# Substitutions in an antibody Fv directed at a DUF6950 family protein

The target is a DUF6950 family protein from Caulobacteraceae: MLDRFLEEATARRFRDGEWDCQLFPAEWVLRVTGLDPAAEWRGRYSTALGRERILKRGGGPLAVMTKGAESVGLQRTSEPKRGDIGLIRVGGRHYGAVCLGGLWAVATSKGLAAVKPDEVERAWGGAAWLSS

The starting binder is an antibody Fv: VH: EVKLVESGGGLVKPGGSLKLSCAASGFEFSYFSMSWVRQSPEKRLEWVAEVKLFSNITYYPDTVTGRFTISRDNAKNILYLEMSSLRSEDTAMYYCTRLNIGIDESISADYWGQGTLVTVSA VL: DILLTQSPASLSASVGETVTITCRASENVGSDLAWYQQKQGKSPQLLVYNAYNLAEGVPSRFSGSGSDTQFSLKINTLQPEDFGTYYCQHSDEKPFTFGGGTKLEIK

Here is the predicted structure of the unmutated complex.
Amino acid sequence: MLDRFLEEATARRFRDGEWDCQLFPAEWVLRVTGLDPAAEWRGRYSTALGRERILKRGGGPLAVMTKGAESVGLQRTSEPKRGDIGLIRVGGRHYGAVCLGGLWAVATSKGLAAVKPDEVERAWGGAAWLSS
Amino acid sequence: EVKLVESGGGLVKPGGSLKLSCAASGFEFSYFSMSWVRQSPEKRLEWVAEVKLFSNITYYPDTVTGRFTISRDNAKNILYLEMSSLRSEDTAMYYCTRLNIGIDESISADYWGQGTLVTVSA
Amino acid sequence: DILLTQSPASLSASVGETVTITCRASENVGSDLAWYQQKQGKSPQLLVYNAYNLAEGVPSRFSGSGSDTQFSLKINTLQPEDFGTYYCQHSDEKPFTFGGGTKLEIK
């Protein structure tokens, strides 16, 4: 399921509010669980500035992502596995990501990237586990 | 350690075909976009094909579109370049490259093979 | 296609000198520019990405700078191993084109 999702995601065009670095892990959770952790704010912005305003209003990217993950029953994990989602830090910035194992997938304006994070600030699992 | 080893180069007549291979090791092959870059006898570098990570989505410049086909076998960790309708201007050293997409959205070829020579001559 | 024009095409310098090589883009590429070094008989190697970030293992005497359409690679205190050919490449949009190269020769 994850391999198919990543293949389809490679073809997606980056667009704030429809397909971006914050919505990418939410789309994965939606695919697996049928529940949208980003339901409250999906489609409510169309620019990077608009995305940042939504994140700031929600208390920052960690608070927003935590609320979303909890709303669909995901559990915090300190040992993320392939298919888990997380908030990672690279170069002083935070990104929503999907765990691949040693690397993490991030949606960028130039396509999907597999990156080694400086830090995994928070990770959540249980998405595939809720459906199986 | 990351290794890229090209093979399949050789001498071919104009209009002919050739298939290059690149054996990859030391990294998770499917997690990277891969490309071919050629260097002419005049030492000019030209990107000639890319295949995206996780997929078989491909890109080509106009100079080779319709004649070259890049593909990848993620199970075997092999990158391919099928070349057809070869011309004298296709004579070059062909390099296999690994592409890295930085989080700042810059893309670079962070590893190169040693190359395989293709000569197109009557 | 975005054209990259490197200058000079070649230069001669002595060990210990400081040199600057330039790359000019025909369109704005932001900071999506990389520099490669190719030593005689070898494949190219990444030196700089994102205009100014040194690749792993690259000595600090190398530095990249610039943005948009004008970029430079500076090599402080040339060492014998620095002689070879330098190429810029952009990654703003496909095709990802290269500059024509700058050959750095020992005087």

Numbering runs sequentially along each chain. Binder residues are marked VH or VL, and unmarked residues belong to the target.

The site spans a helical face (Leu6, Glu7, Thr10, Ala11), strand residues (Val90, Arg93, Tyr95, Leu112 to Val115) and loops (Arg82, Gly91, Leu100, Leu103, Thr108 to Lys110). Initially, CDR-H1 lies by Leu100 and Leu103, CDR-H2 covers the helix, CDR-H3 reaches the strands and Thr108 to Lys110, and VL meets Lys110. Every structure and binding effect described here comes from computation rather than experiment.

## 1. VH Phe54→Leu/VH Glu105→Asp/VL Ser91→Gly

VH Phe54 rests against Leu6, Leu100 and Leu112. VH Glu105 lies along Thr108 to Lys110 and hydrogen-bonds to Ser109, and both it and VL Ser91 form backbone hydrogen bonds with Lys110. Modeling suggests that these substitutions loosen binding relative to the starting design, which is kept. The mutant cannot be placed reliably. A shorter acid may fall short of Ser109, but the three effects are inseparable.

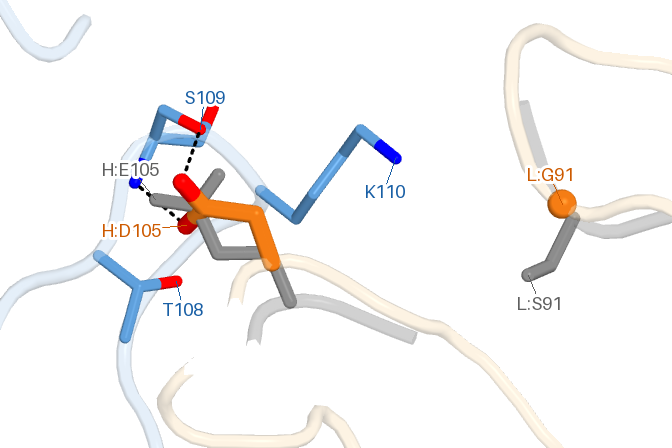
VH Glu105→Asp and VL Ser91→Gly near Thr108, Ser109 and Lys110, with old side chains gray, new ones orange and target residues blue. The close-ups each come from a single predicted structure, whose polar contacts are dashed; the discussion ignores those that don't recur across predictions.

## 2. VH Phe54→Ile

The ring of VH Phe54 sits among Leu6, Leu100 and Leu112. With isoleucine installed, the Fv is predicted to be a superior binder, and it becomes the best design so far. VH Ile54 contacts Leu6, Glu7 and Thr10, so a compact, branched side chain may suit the helix better. Elsewhere, VH Ile103 trades Tyr95 and Val106 for Gly91, VH Ile107 gains Lys110, and VH Tyr31 loses a hydrogen bond to the Leu100 backbone.

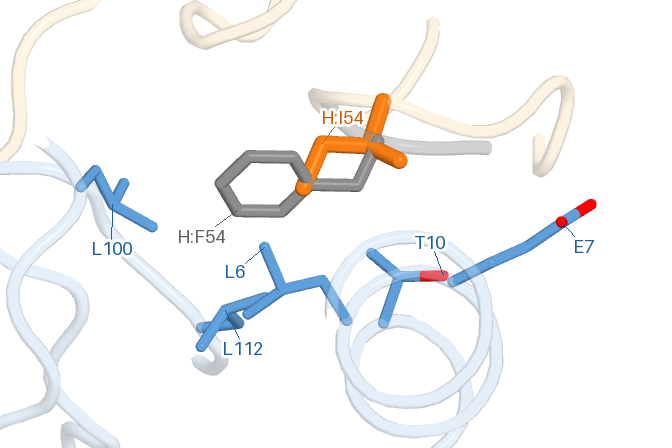
VH Phe54→Ile with Leu6, Glu7, Thr10, Leu100 and Leu112.

## 3. VH Leu53→Ser

VH Leu53 touches Thr10, Leu112 and Ala113, bridging helix and strand. The predicted binding of the serine mutant is greatly weakened relative to the best design so far. No dependable pose emerges. Serine is probably too small and polar to cover this largely nonpolar surface.

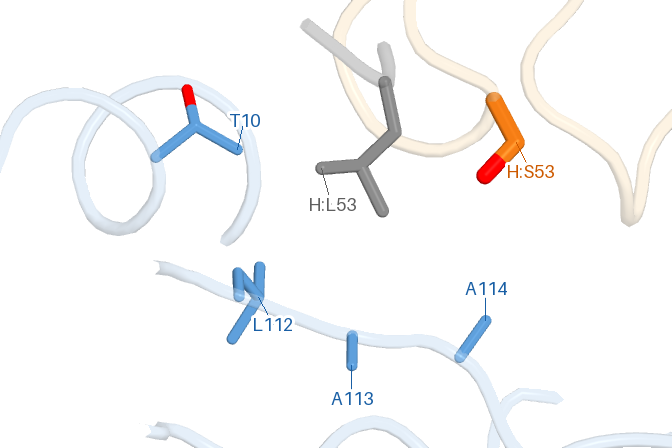
VH Leu53→Ser with Thr10, Leu112, Ala113 and Ala114.

## 4. VH Tyr31→Leu

VH Tyr31 lies against Leu100, Leu103 and Ala114. This mutant is expected to bind far more loosely than the best design so far. Its placement is uncertain. Leucine lacks the broad ring and the hydroxyl, which may matter with the neighboring residues as they stand.

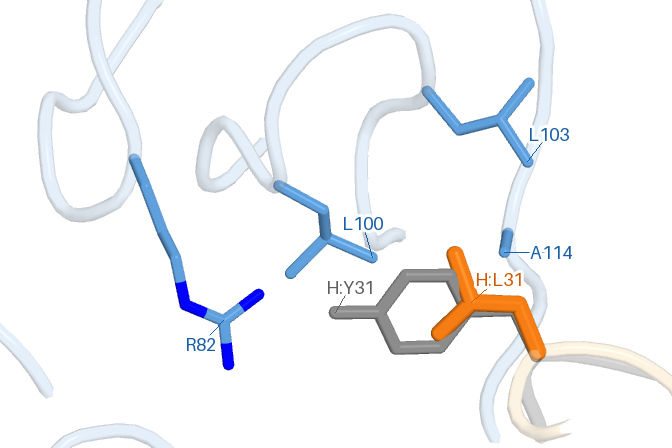
VH Tyr31→Leu with Arg82, Leu100, Leu103 and Ala114.

## 5. VH Leu53→Asn

This substitution also replaces the leucine that contacts Thr10, Leu112 and Ala113. With asparagine there, predicted binding is severely compromised, and no convincing complex forms. Asparagine is close to leucine in size, so together with the serine mutant it suggests that the position needs hydrophobic character.

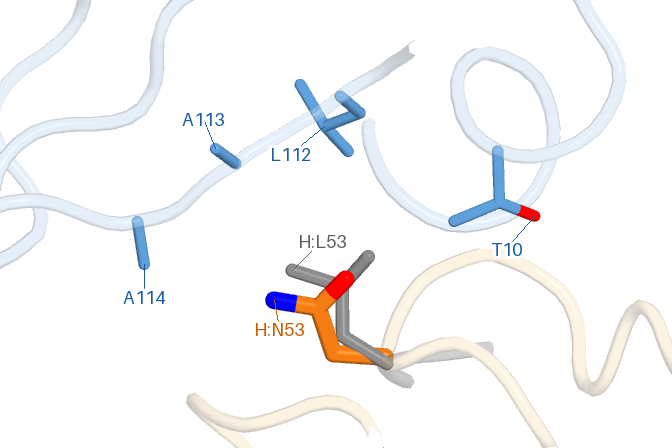
VH Leu53→Asn laid onto the earlier design's pose, with Thr10, Leu112, Ala113 and Ala114.

## 6. VH Ile54→Lys

VH Ile54 leans on Leu6, Glu7 and Thr10. Under this substitution, the computed interface becomes much weaker than in the best design so far. The binding mode is unresolved. Although Glu7 offers an opposite charge, it apparently cannot compensate for losing a compact hydrophobic group beside Leu6.

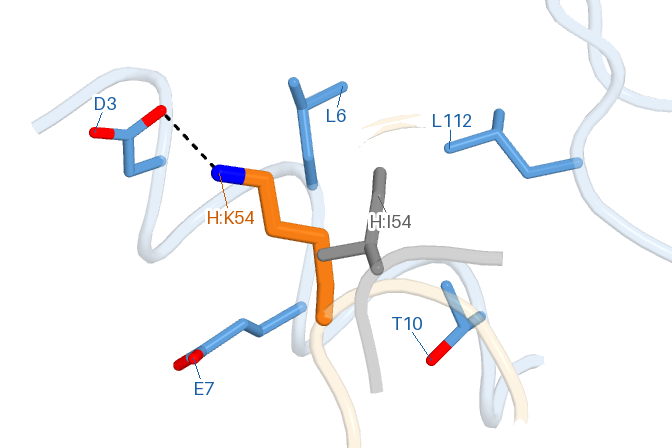
VH Ile54→Lys with Asp3, Leu6, Glu7, Thr10 and Leu112.

## 7. VH Ile107→Phe

VH Ile107 contacts Lys110, whose side chain has a long nonpolar stem. The model suggests that phenylalanine greatly loosens binding compared with the best design so far. It yields no trustworthy pose. The rigid ring may crowd a lysine already surrounded by CDR-H3 and VL.

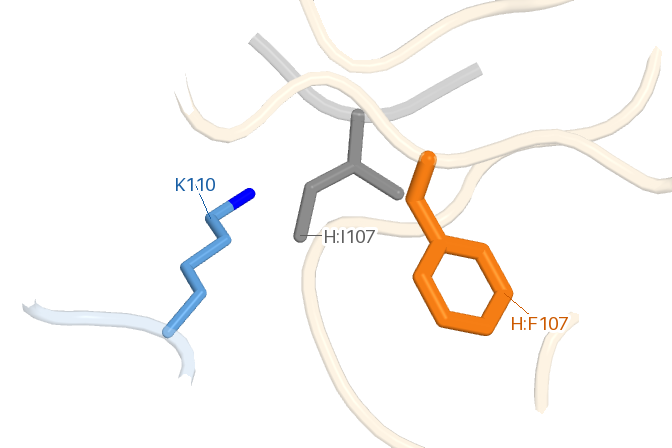
VH Ile107→Phe beside Lys110.

## 8. VH Ile101→Leu/VH Ile103→Val/VL Asp92→Lys

VH Ile101 touches Ala113, VH Ile103 touches Gly91, and VL Asp92 only grazes Lys110. With all three substitutions installed, the Fv is predicted to bind better, and it becomes the best design so far. VH Leu101 reaches Lys110 and Gly111 as well as Ala113, while VH Val103 settles against Val90, Tyr95 and Val115. VL Lys92 remains peripheral. A closer hydrophobic fit of CDR-H3 is plausible, but no substitution can be credited individually.

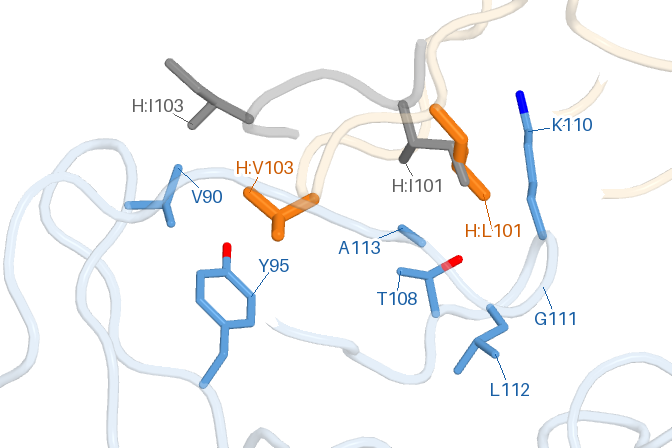
VH Ile101→Leu and VH Ile103→Val with Val90, Tyr95, Thr108 and Lys110 to Ala113.

## 9. VL Asp32→Arg

VL Asp32 forms a salt bridge with Lys110. The computed binding of the arginine mutant is weakened relative to the best design so far. A positive charge now sits near Lys110, and repulsion in place of attraction is the likely cause. VL Lys92 gains a backbone hydrogen bond with Lys110, but VH Ile107 loses contact with that residue and VH Val103 leaves Val115.

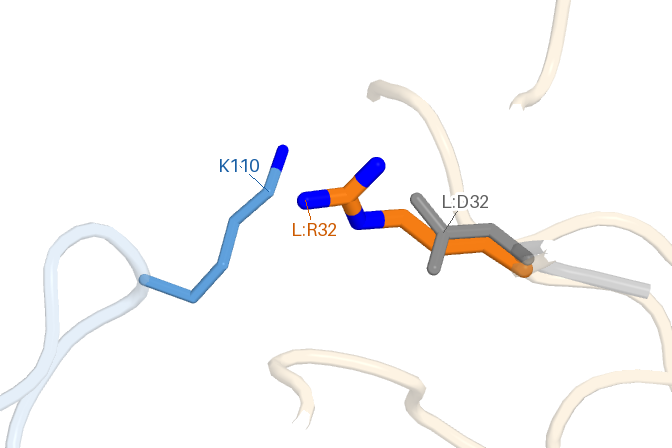
VL Asp32→Arg beside Lys110.

## 10. VH Ser55→Asn/VH Val103→Ile/VH Glu105→Ile

VH Ser55 hydrogen-bonds to Thr10, VH Val103 contacts Val90, Tyr95 and Val115, and VH Glu105 hydrogen-bonds to Ser109 and Lys110. This mutant is expected to bind much more loosely than the best design so far. Its orientation cannot be established. Earlier designs accommodate VH Ile103, so losing the glutamate's polar side chain is a likelier cause, although VH Asn55 may contribute.

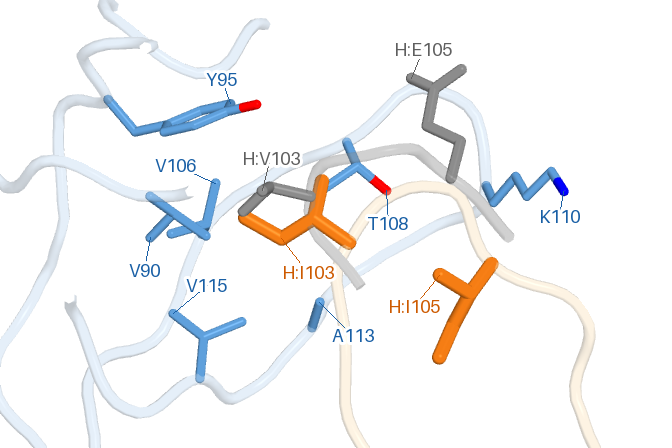
VH Val103→Ile and VH Glu105→Ile with Val90, Tyr95, Val106, Thr108, Lys110, Ala113 and Val115.

## 11. VH Ile57→Lys

VH Ile57 covers Thr10 and Ala11. With lysine there, the model indicates that binding would be compromised relative to the best design so far. VH Lys57 only brushes Thr10. VH Leu53 and VH Ile54 also lose contact with Thr10, and VH Lys52 loses its hydrogen bond to that residue's backbone. The isoleucine therefore seems to help seat CDR-H2 on the helix.

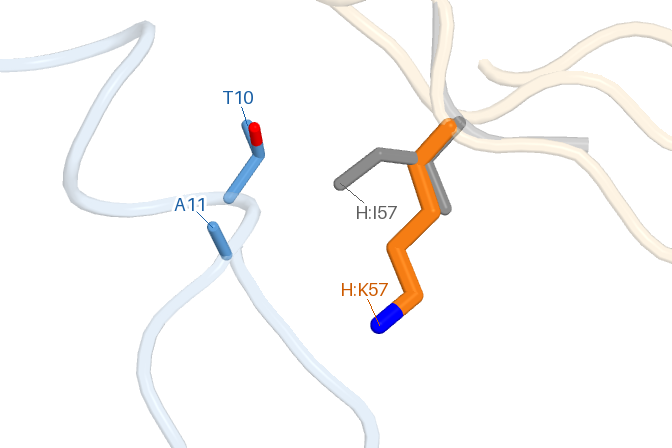
VH Ile57→Lys with Thr10 and Ala11.

## 12. VH Ser55→His/VH Leu101→Phe/VL Lys92→His

VH Ser55 hydrogen-bonds to Thr10, VH Leu101 lies over Lys110, Gly111 and Ala113, and VL Lys92 skims Lys110. Under these substitutions, the predicted interface becomes far weaker than in the best design so far. The mutant finds no well-defined position. Each substitution introduces a ring, and crowding near Gly111 or Thr10 is possible, but the cause is not isolated.

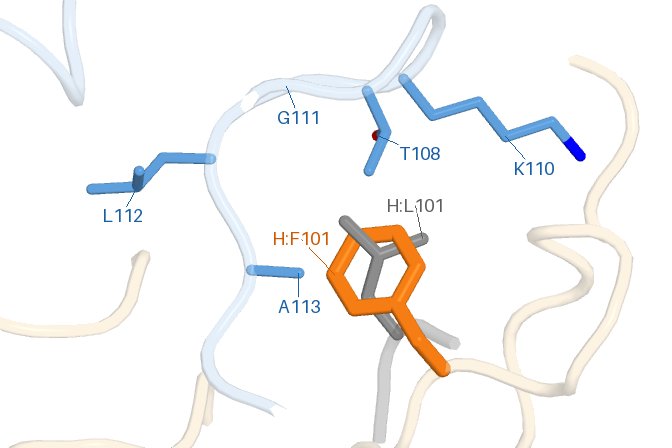
VH Leu101→Phe with Thr108 and Lys110 to Ala113.

## 13. VL Ser91→Asp

VL Ser91 makes a backbone hydrogen bond with Lys110. The modeled complex suggests that aspartate tightens binding, and this mutant becomes the best design so far. VL Asp91 keeps the hydrogen bond and adds a salt bridge to Lys110. It probably helps by joining VL Asp32 in an acidic pocket for the lysine.

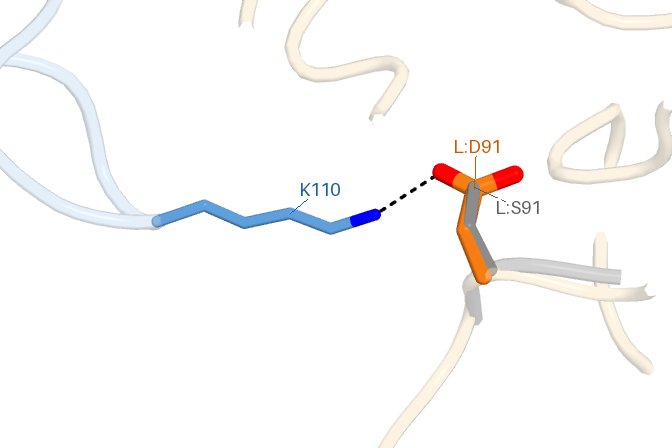
VL Ser91→Asp beside Lys110.

## 14. VH Asp104→Gly

VH Asp104, in CDR-H3, has no persistent target contact. With glycine installed, the Fv is predicted to be a stronger binder and becomes the best design so far. VH Gly104 makes no lasting contact either. VH Leu101 exchanges Lys110 and Gly111 for Thr108, VH Val103 gains Gly91, and VH Leu53 shifts from Thr10 to Ala113. These exchanges do not clearly explain the gain, though glycine may let the loop bend with less strain.

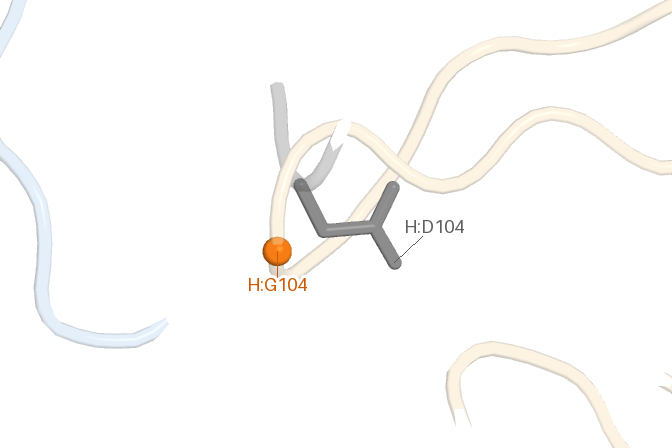
VH Asp104→Gly, with no target residue close enough to be drawn.

## 15. VH Tyr31→Arg/VH Ser55→Gly/VH Ile107→Thr

VH Tyr31 hydrogen-bonds to Arg82 and lies against Leu100 and Leu103. VH Ser55 hydrogen-bonds to Thr10, and VH Ile107 flanks Lys110. Computed binding is sharply weakened relative to the best design so far, and no credible pose results. VH Arg31 could repel Arg82, while the other substitutions remove a hydroxyl and nonpolar bulk. Their separate shares are unknown.

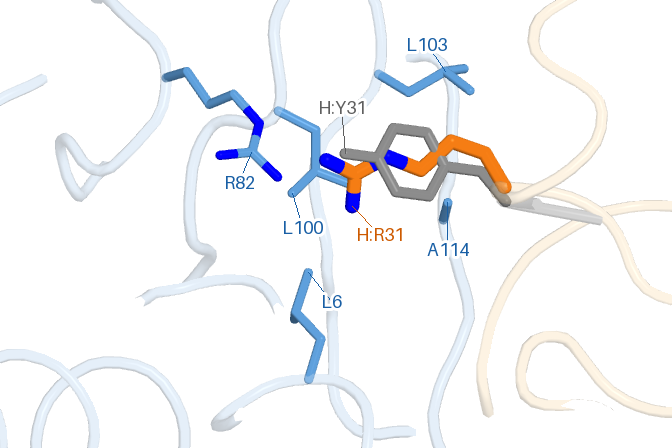
VH Tyr31→Arg laid onto the earlier design's pose, with Leu6, Arg82, Leu100, Leu103 and Ala114.

## 16. VH Tyr31→Leu/VH Phe32→Tyr/VH Ser55→Lys

VH Tyr31 engages Arg82, Leu100 and Leu103, VH Phe32 touches Leu103, and VH Ser55 hydrogen-bonds to Thr10. This mutant is expected to bind about as well as the best design so far, which is retained. VH Leu31 keeps both leucine contacts but not the bond to Arg82, and VH Tyr32 still touches Leu103. VH Lys55 only grazes Glu7 and Thr10, and VH Lys52 loses its hydrogen bond to the Thr10 backbone.

The contacts do not explain why VH Leu31 is tolerated here but not in mutant 4. The accompanying substitutions or those acquired in between may compensate.

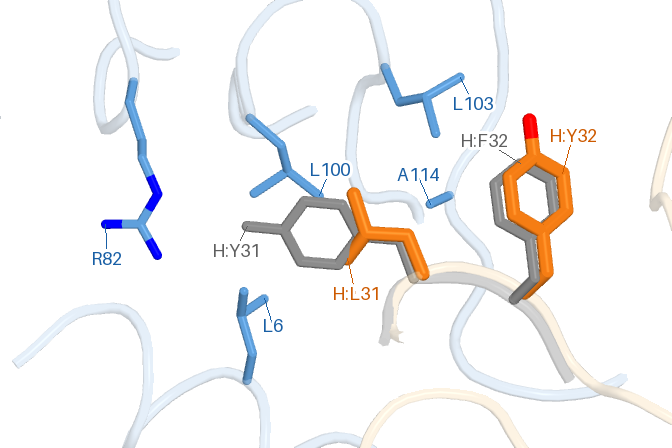
VH Tyr31→Leu and VH Phe32→Tyr with Leu6, Arg82, Leu100, Leu103 and Ala114.

## The final design and what the target favors

The best design overall is mutant 14: VH: EVKLVESGGGLVKPGGSLKLSCAASGFEFSYFSMSWVRQSPEKRLEWVAEVKLISNITYYPDTVTGRFTISRDNAKNILYLEMSSLRSEDTAMYYCTRLNLGVGESISADYWGQGTLVTVSA VL: DILLTQSPASLSASVGETVTITCRASENVGSDLAWYQQKQGKSPQLLVYNAYNLAEGVPSRFSGSGSDTQFSLKINTLQPEDFGTYYCQHDKEKPFTFGGGTKLEIK

It carries VH Phe54→Ile/VH Ile101→Leu/VH Ile103→Val/VH Asp104→Gly/VL Ser91→Asp/VL Asp92→Lys. Its interface is modeled with confidence, and its predicted binding is far better than that of the starting design.

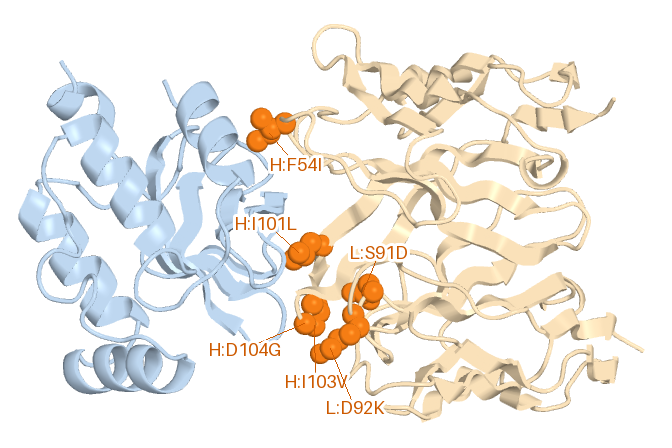
The final complex, with the target pale blue, the binder pale orange and side chains that differ from the start as orange spheres.

Around Lys110, the predictions favor aspartates at VL 32 and VL 91, with isoleucine alongside at VH 107. They also support keeping VH Glu105, which in the final model forms a salt bridge with Arg93 and hydrogen bonds with Tyr95 and Ser109, although it is never varied alone.

Along the helix and adjoining strand, they favor aliphatic side chains: VH Leu53, VH Ile54 and VH Ile57. CDR-H3 does well with VH Leu101 and VH Val103, introduced together with VL Lys92, and with glycine at VH 104. Leu100 and Leu103 call for a nonpolar partner at VH 31, where tyrosine also reaches Arg82 and is the safer choice. VH Ser55 hydrogen-bonds to Thr10 but appears replaceable in at least one combination.

The predictions disfavor small or amide-bearing polar residues at VH 53, lysine at VH 54 or VH 57, phenylalanine at VH 107, and a positive charge facing Lys110 from VL 32.